# Side-chain edits in a minibinder against a Brassica aminotransferase-domain protein

The target was the aminotransferase class I/class II large domain-containing protein from Brassica.

Target sequence: MFLKDKTDLAYYKLKSIPSLTCYMKPAACTFFWTELNLSSFVDIEDDDDFCEKLATEENLVLLPGIAFILKNWVRHSIDMDTPTLEDAFDRLESFCDRHSISGETPRKAVNGVN

Starting binder: SILKQYRFTDEDAELIVEVNPQFKNLSKKVKQRLLKALRKNDIDEFERIALEGMKKNGSPPEDIREFRKIVRGHRRMRAFLQ

Structure prediction before any mutation:
């Protein structure tokens, strides 16, 4: 499965992650930004907290926007091979689902644990 | 330590100026001045221009204090990365 444009892959994958909003700019870029919908999470306080927990739980490094004078955004790198990028988005989706208030908790019945 | 390799790109500067809610009411001319300052890595000039514009637009003191905190944090991160 060949993807010519890692930006297109990232944009497609992000459609499955409603807690992040992508406002991609047209450019040859190795980074892109998403805005955090913090109200969609049960237990994420800000962009710094998001990035810290993501790194701890998924070994995935995103940069918090507050360090770039852009609070509650995160910067993604796409400077990696396609299988690694796909895996990174799968981990990111899993993390966001796990911390989300709505919908992505499949049932609170017997599967859910706290 | 994850943040110590943090680099400030031209695309980052464009996004910061265009989407930062602190700047939503600033004129296009002021936003261009902000962008030029960021591209030169002149954080002192960037802060001066932003505060002048925010105060002129009647930004609440709370927003000005929050902006100053964010810029101070950025300066500290840059110092650690150098």
């Amino acid at each position: 499965m060949f993807l010519k444009d890692k930006t297109d892959l990232a944009y497609y994958k992000l459609k499955s992650i409603p807690s992040l909003t992508c406002y991609m700019k047209p450019a040859a870029c190795t980074f892109f930004w998403t805005e955090l919908n913090l109200s969609s999470f049960v237990d994420i306080e800000d962009d710094d907290d998001f990035c810290e927990k993501l790194a701890t739980e998924e070994n995935l490094v995103l940069l918090p926007g507050i360090a770039f004078i852009l609070k509650n955004w995160v910067r993604h790198s796409i400077d990696m091979d396609t299988p690694t990028l796909e895996d990174a988005f799968d981990r990111l989706e899993s993390f966001c689902d796990r911390h989300s208030i709505s919908g992505e908790t499949p049932r609170k019945a017997v599967n859910g644990v706290n | 330590s994850i943040l110590k390799q943090y680099r400030f790109t031209d695309e980052d500067a464009e996004l910061i100026v265009e989407v930062n809610p602190q700047f939503k009411n600033l004129s296009k001319k002021v936003k261009q001045r902000l962008l030029k300052a960021l591209r030169k890595n002149d954080i002192d000039e960037f802060e001066r221009i932003a505060l002048e514009g925010m105060k002129k637009n009647g930004s609440p003191p709370e927003d000005i204090r929050e902006f100053r905190k964010i810029v101070r944090g950025h300066r500290r991160m840059r110092a650690f990365l150098q």

All structures and effects on binding were computed predictions, not measurements.

## Phe80Arg

Phe80, in the binder's fifth helix, had no consistent partner on the target. The calculation favored its replacement by arginine, and this mutant became the working design. Arg80 just reached target Asp48, and binder His74 gained a hydrogen bond to the backbone of target Ile66. Attraction between the opposite charges probably helped.

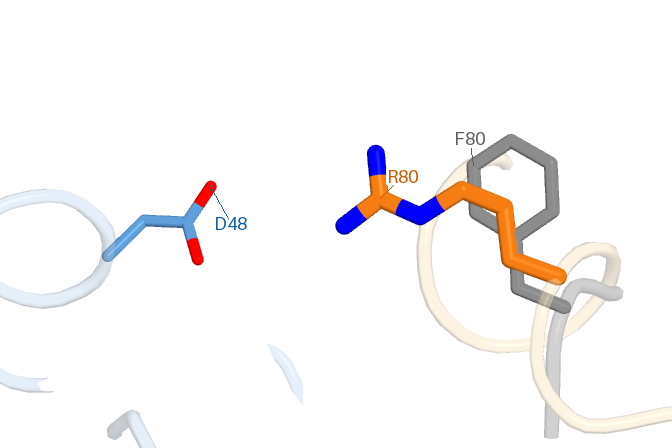
Phe80Arg near target Asp48, with the old binder overlaid on the new pose, the old side chain gray, the new orange and the target residue blue. Each close-up shows one of several predicted models, with close polar atoms joined by dashes; the discussion ignores those that don't recur across predictions.

## Tyr6Trp and His74Val

In the first helix, Tyr6 rested against target Leu63, Ala67 and Phe68. In the fifth, His74 hydrogen-bonded to the target backbone at Ile66 and Ala67 and lay against Ala67 and Ile69. The double mutant was strongly disfavored and was dropped. Trp6 lost Phe68 and Val74 lost the hydrogen bonds, although binder Val19 gained target Leu70. Either edit could have spoiled the fit.

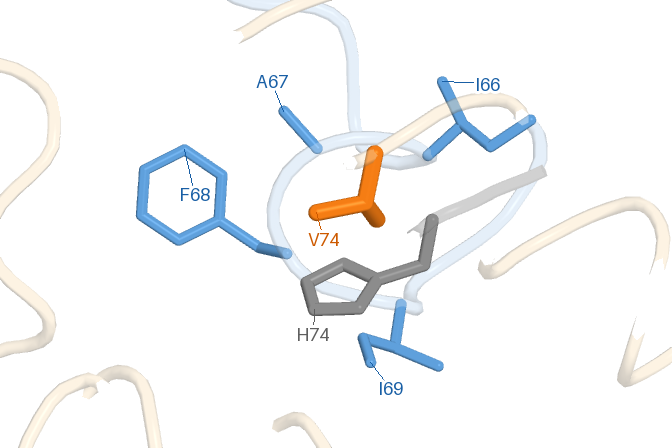
His74Val beside target Ile66, Ala67, Phe68 and Ile69.

## Arg7Gln and Glu11Lys

Arg7, in a binder loop, grazed target Phe68 and Arg75, while Glu11 in the second helix made no lasting contact. This pair was favored and carried forward. Gln7 brushed only Phe68, and Lys11 lay against target Phe31. Less repulsion from Arg75 or packing by the lysine's hydrocarbon stem could explain the gain, but neither edit was tested alone.

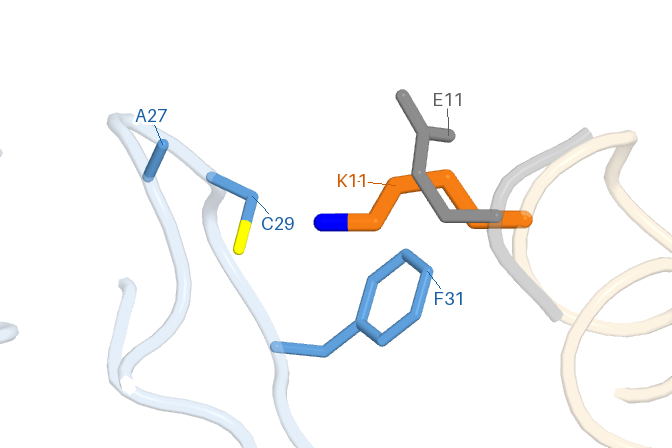
Glu11Lys with target Ala27, Cys29 and Phe31.

## Phe8Trp and Ile70Met

The binder's loop residue Phe8 touched target Phe68 and Ile69, and Ile70 in its fifth helix met target Lys71. The calculation was essentially indifferent to these edits, so neither was kept. Trp8 stayed against Phe68 and hydrogen-bonded to its backbone but left Ile69, which Met70 picked up. Gains and losses may have balanced.

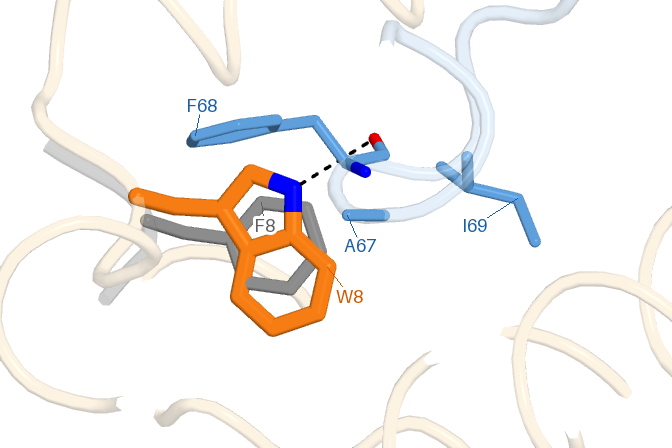
Phe8Trp beside target Ala67, Phe68 and Ile69.

## Tyr6Val

Valine replaced the binder tyrosine that spanned target Leu63, Ala67 and Phe68. The mutant was disfavored, and Tyr6 stayed. Val6 reached only Phe68, and binder Arg78 lost its hydrogen bond to the backbone of target Ala67. The short side chain apparently covered too little of this nonpolar patch.

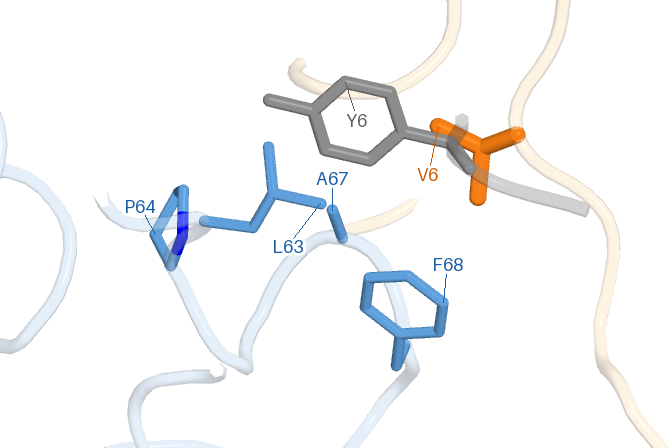
Tyr6Val with target Leu63, Pro64, Ala67 and Phe68.

## Ile70Phe

Binder Ile70, which leaned on target Lys71, became phenylalanine. The calculation disfavored the edit, leaving the working design unchanged. Phe70 touched target Ile66, Ile69 and Leu70 as well as Lys71, so its contacts did not explain the loss. A rigid ring may have been harder to accommodate than an aliphatic chain.

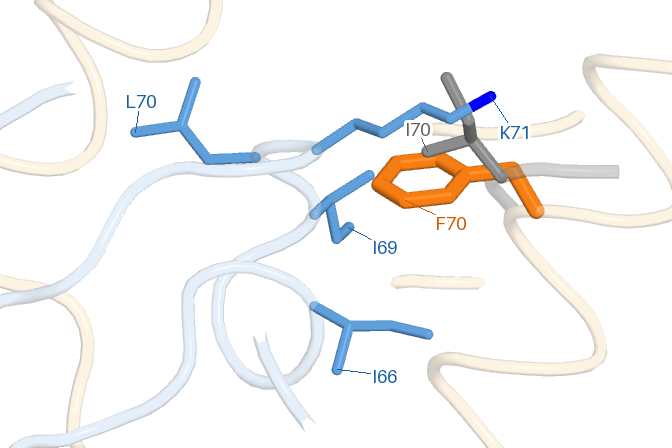
Ile70Phe among target Ile66, Ile69, Leu70 and Lys71.

## Gln7Leu and His74Trp

Binder Gln7 lightly touched target Phe68, while His74 bonded to the target backbone at Ile66 and Ala67. Together the edits were heavily disfavored and were discarded. Leu7 still skimmed Phe68, and Trp74 kept the bond to Ala67 but not to Ile66. Binder Met77 also lost target Ile66, and binder Arg78 its bond to Ala67. These losses suggested that the bulky indole displaced the fifth helix, though its effect was not isolated.

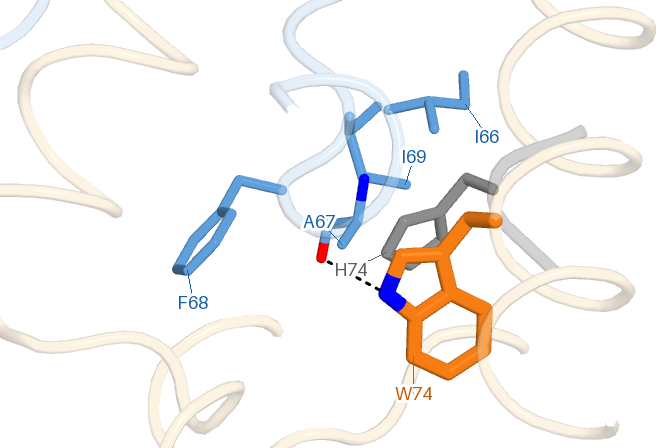
His74Trp next to target Ile66, Ala67, Phe68 and Ile69.

## His74Tyr

Tyrosine replaced binder His74, which combined its hydrogen bonds with packing against target Ala67 and Ile69. Favored by the calculation, this mutant became the working design. Tyr74 kept the packing without the hydrogen bonds, and binder Phe8 lost target Ile69. The bonds were evidently dispensable, and a phenol ring may have matched this largely nonpolar surface better in size and shape.

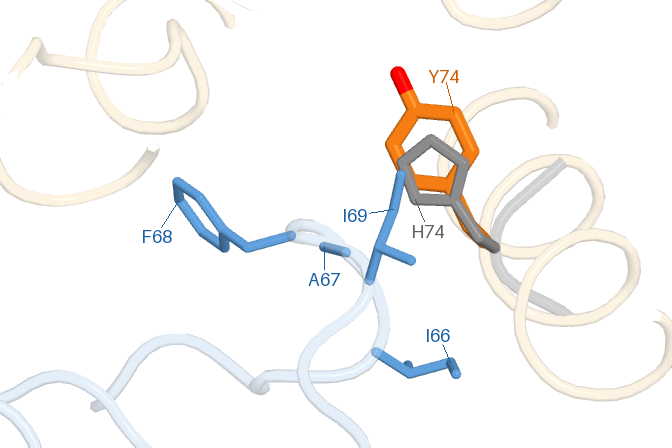
His74Tyr with target Ile66, Ala67, Phe68 and Ile69.

## Asp12Phe

Asp12, in the second helix, formed a salt bridge with target Arg75 and a hydrogen bond with target Trp33, and also touched the target's Phe31 and Phe68. Phenylalanine was disfavored by a wide margin and was not retained. It lay against target Trp33, Phe68 and Leu70 but could make neither polar interaction. Binder Thr9 lost target Phe31, while binder Ile16 gained target Ile69. Nonpolar contact seemed a poor substitute for a well-paired carboxylate.

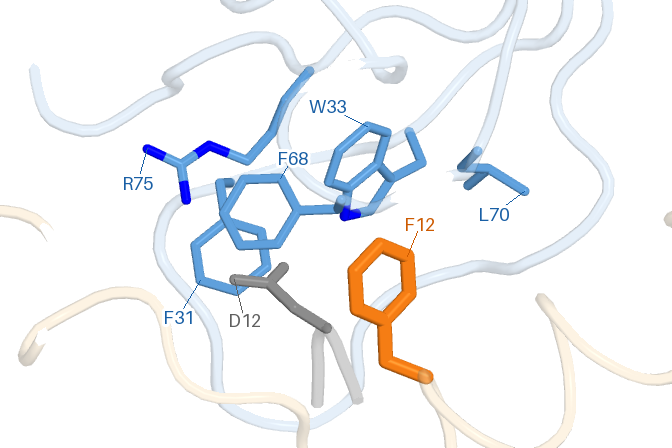
Asp12Phe among target Phe31, Trp33, Phe68, Leu70 and Arg75.

## Leu15Phe

Leu15, also in the second helix, sat against target Trp33 and Leu70. Phenylalanine made little difference to the calculation, so leucine remained. Phe15 added target Trp73, while binder Phe8 reached target Ile69 and binder Val19 reached target Leu70. Leucine perhaps covered this hydrophobic patch adequately already.

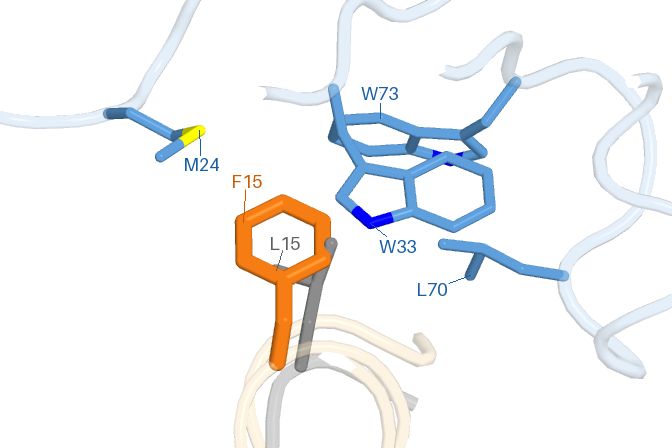
Leu15Phe with target Met24, Trp33, Leu70 and Trp73.

## Gln5Leu and Val19Ile

Gln5, in the first helix, hydrogen-bonded through its backbone to target Arg75, and Val19 in the second touched target Trp73. The mutant was neither favored nor disfavored and was set aside. Leu5 preserved the bond, as expected of a main-chain interaction, and Ile19 added target Leu70 without evident benefit.

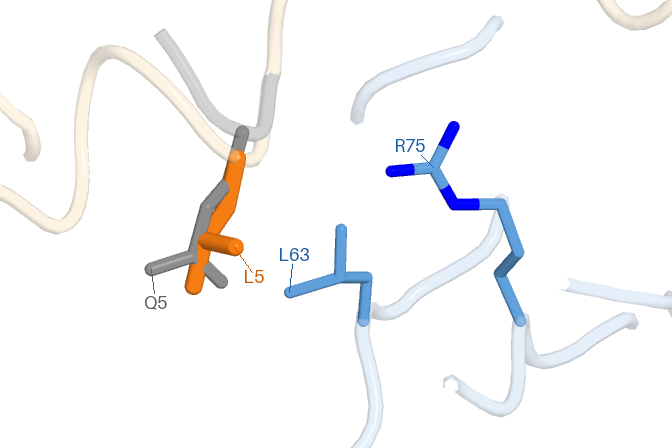
Gln5Leu near target Leu63 and Arg75.

## Tyr6Pro

In the working design, Tyr6 now covered target Leu63, Pro64, Ala67 and Phe68. The calculation disfavored proline, and tyrosine was kept. Like valine, Pro6 touched only Phe68, again suggesting insufficient reach. Binder Gln5 also lost its bond to target Arg75, possibly because proline altered the neighboring backbone.

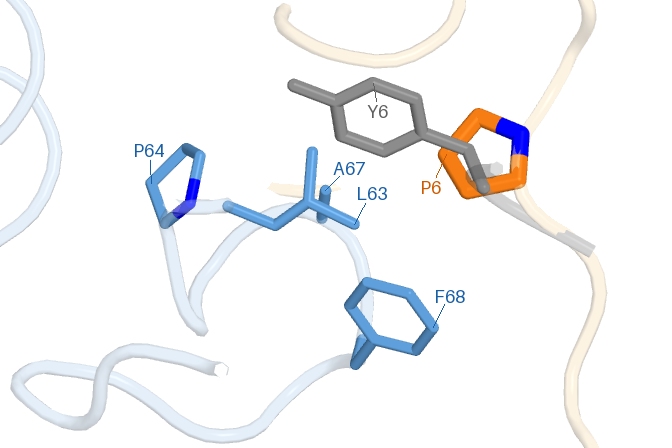
Tyr6Pro beside target Leu63, Pro64, Ala67 and Phe68.

## Phe8Ile and Val71Met

Binder Phe8 rested on target Phe68, whereas Val71 in the fifth helix had no regular partner. The edits were favored as a pair, and both entered the working design. Ile8 held on to Phe68, and Met71 extended to target Ile69. Binder Tyr74 gained target Phe68, while binder Met77 lost target Pro64. Methionine's length or the room freed by isoleucine may have improved the fit; their contributions were not separated.

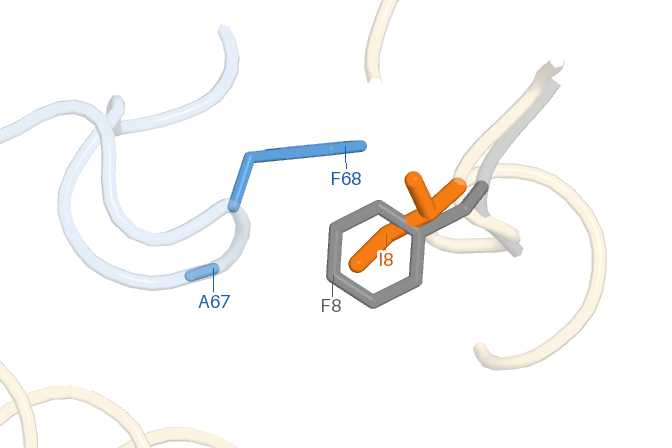
Phe8Ile with target Ala67 and Phe68.

## Gln5Met and Lys24Glu

Binder Gln5 made its backbone bond to target Arg75, and Lys24, in a binder loop, had no persistent contact. Predicted binding was about the same after both edits, and neither was adopted. Met5 kept the bond and added target Leu63, while Glu24 remained unengaged. Neither side chain appeared to matter much.

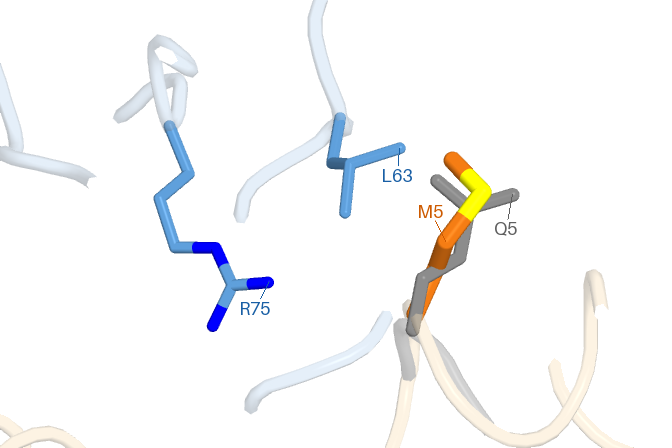
Gln5Met beside target Leu63 and Arg75.

## Met71Tyr and Tyr74Ile

Binder Met71 touched target Ile69, and binder Tyr74 lay across target Ala67, Phe68 and Ile69. The calculation strongly disfavored this mutant, so the working design stood. The mutant could not be placed reliably on the target, leaving its contacts unknown. Moving the ring one helical turn may have disrupted the fit around Ile69, but neither edit could be blamed alone.

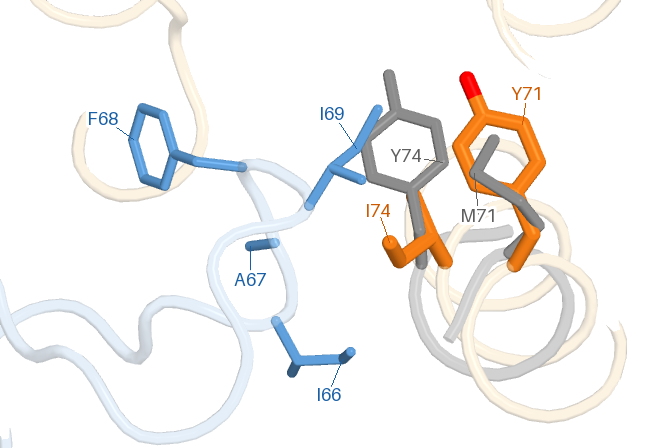
Tyr74Ile and Met71Tyr, overlaid on the earlier design's pose, with target Ile66, Ala67, Phe68 and Ile69.

## Tyr74Glu and Arg80Asp

Acidic residues replaced binder Tyr74, which covered target Ala67 through Ile69, and binder Arg80, by now salt-bridged to target Asp48. The combination was sharply disfavored and was not kept. Glu74 retained only Ile69, and Asp80 found no stable partner. Binder Ile70, Met77 and Arg78 lost their respective interactions with target Lys71, Asp48 and Ala67. Charge on a nonpolar surface and repulsion from Asp48 were both plausible causes.

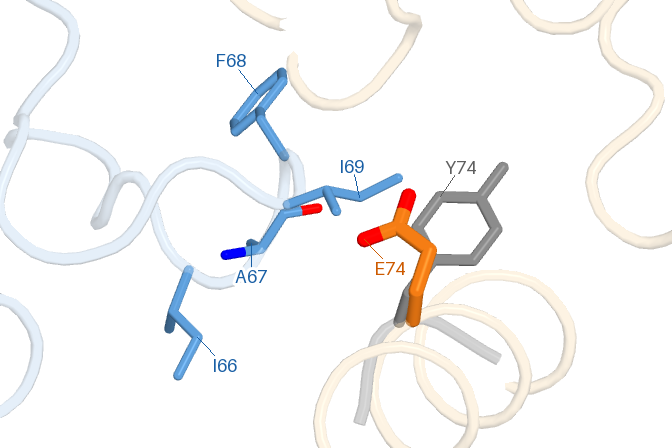
Tyr74Glu with target Ile66, Ala67, Phe68 and Ile69, the old binder overlaid on the new pose.

## The final design

The best design carried Arg7Gln, Phe8Ile, Glu11Lys, Val71Met, His74Tyr and Phe80Arg. It was strongly favored over the start, and its interface was predicted with confidence.

Final binder: SILKQYQITDKDAELIVEVNPQFKNLSKKVKQRLLKALRKNDIDEFERIALEGMKKNGSPPEDIREFRKIMRGYRRMRARLQ

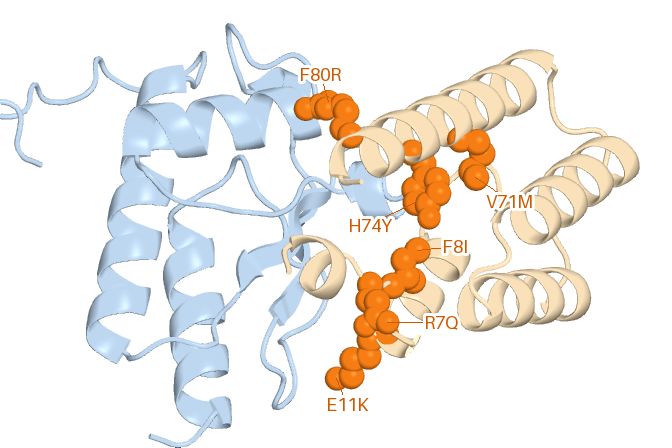
The final complex, with the target pale blue, the binder pale orange and side chains that differ from the start as orange spheres.

## What this target wants from a binder

The predictions favored nonpolar coverage of target Ala67, Phe68 and Ile69, supplied by tyrosines at binder positions 6 and 74 and supported by Ile8, Ile70 and Met71. They also favored complementary charges: binder Asp12 facing target Arg75 and Trp33, and binder Arg80 facing target Asp48. Binder Leu15 and Val19 sufficed around target Trp73, while binder Gln5, Asn20 and Arg78 made hydrogen bonds involving backbone atoms.

The predictions argued against small residues at position 6 and phenylalanine at 12 or 70. Valine, isoleucine, tryptophan and glutamate at 74 all appeared in strongly disfavored mutants, though always beside another edit. Extra contacts alone did not ensure better predicted binding; matching shape and charge seemed to count for more.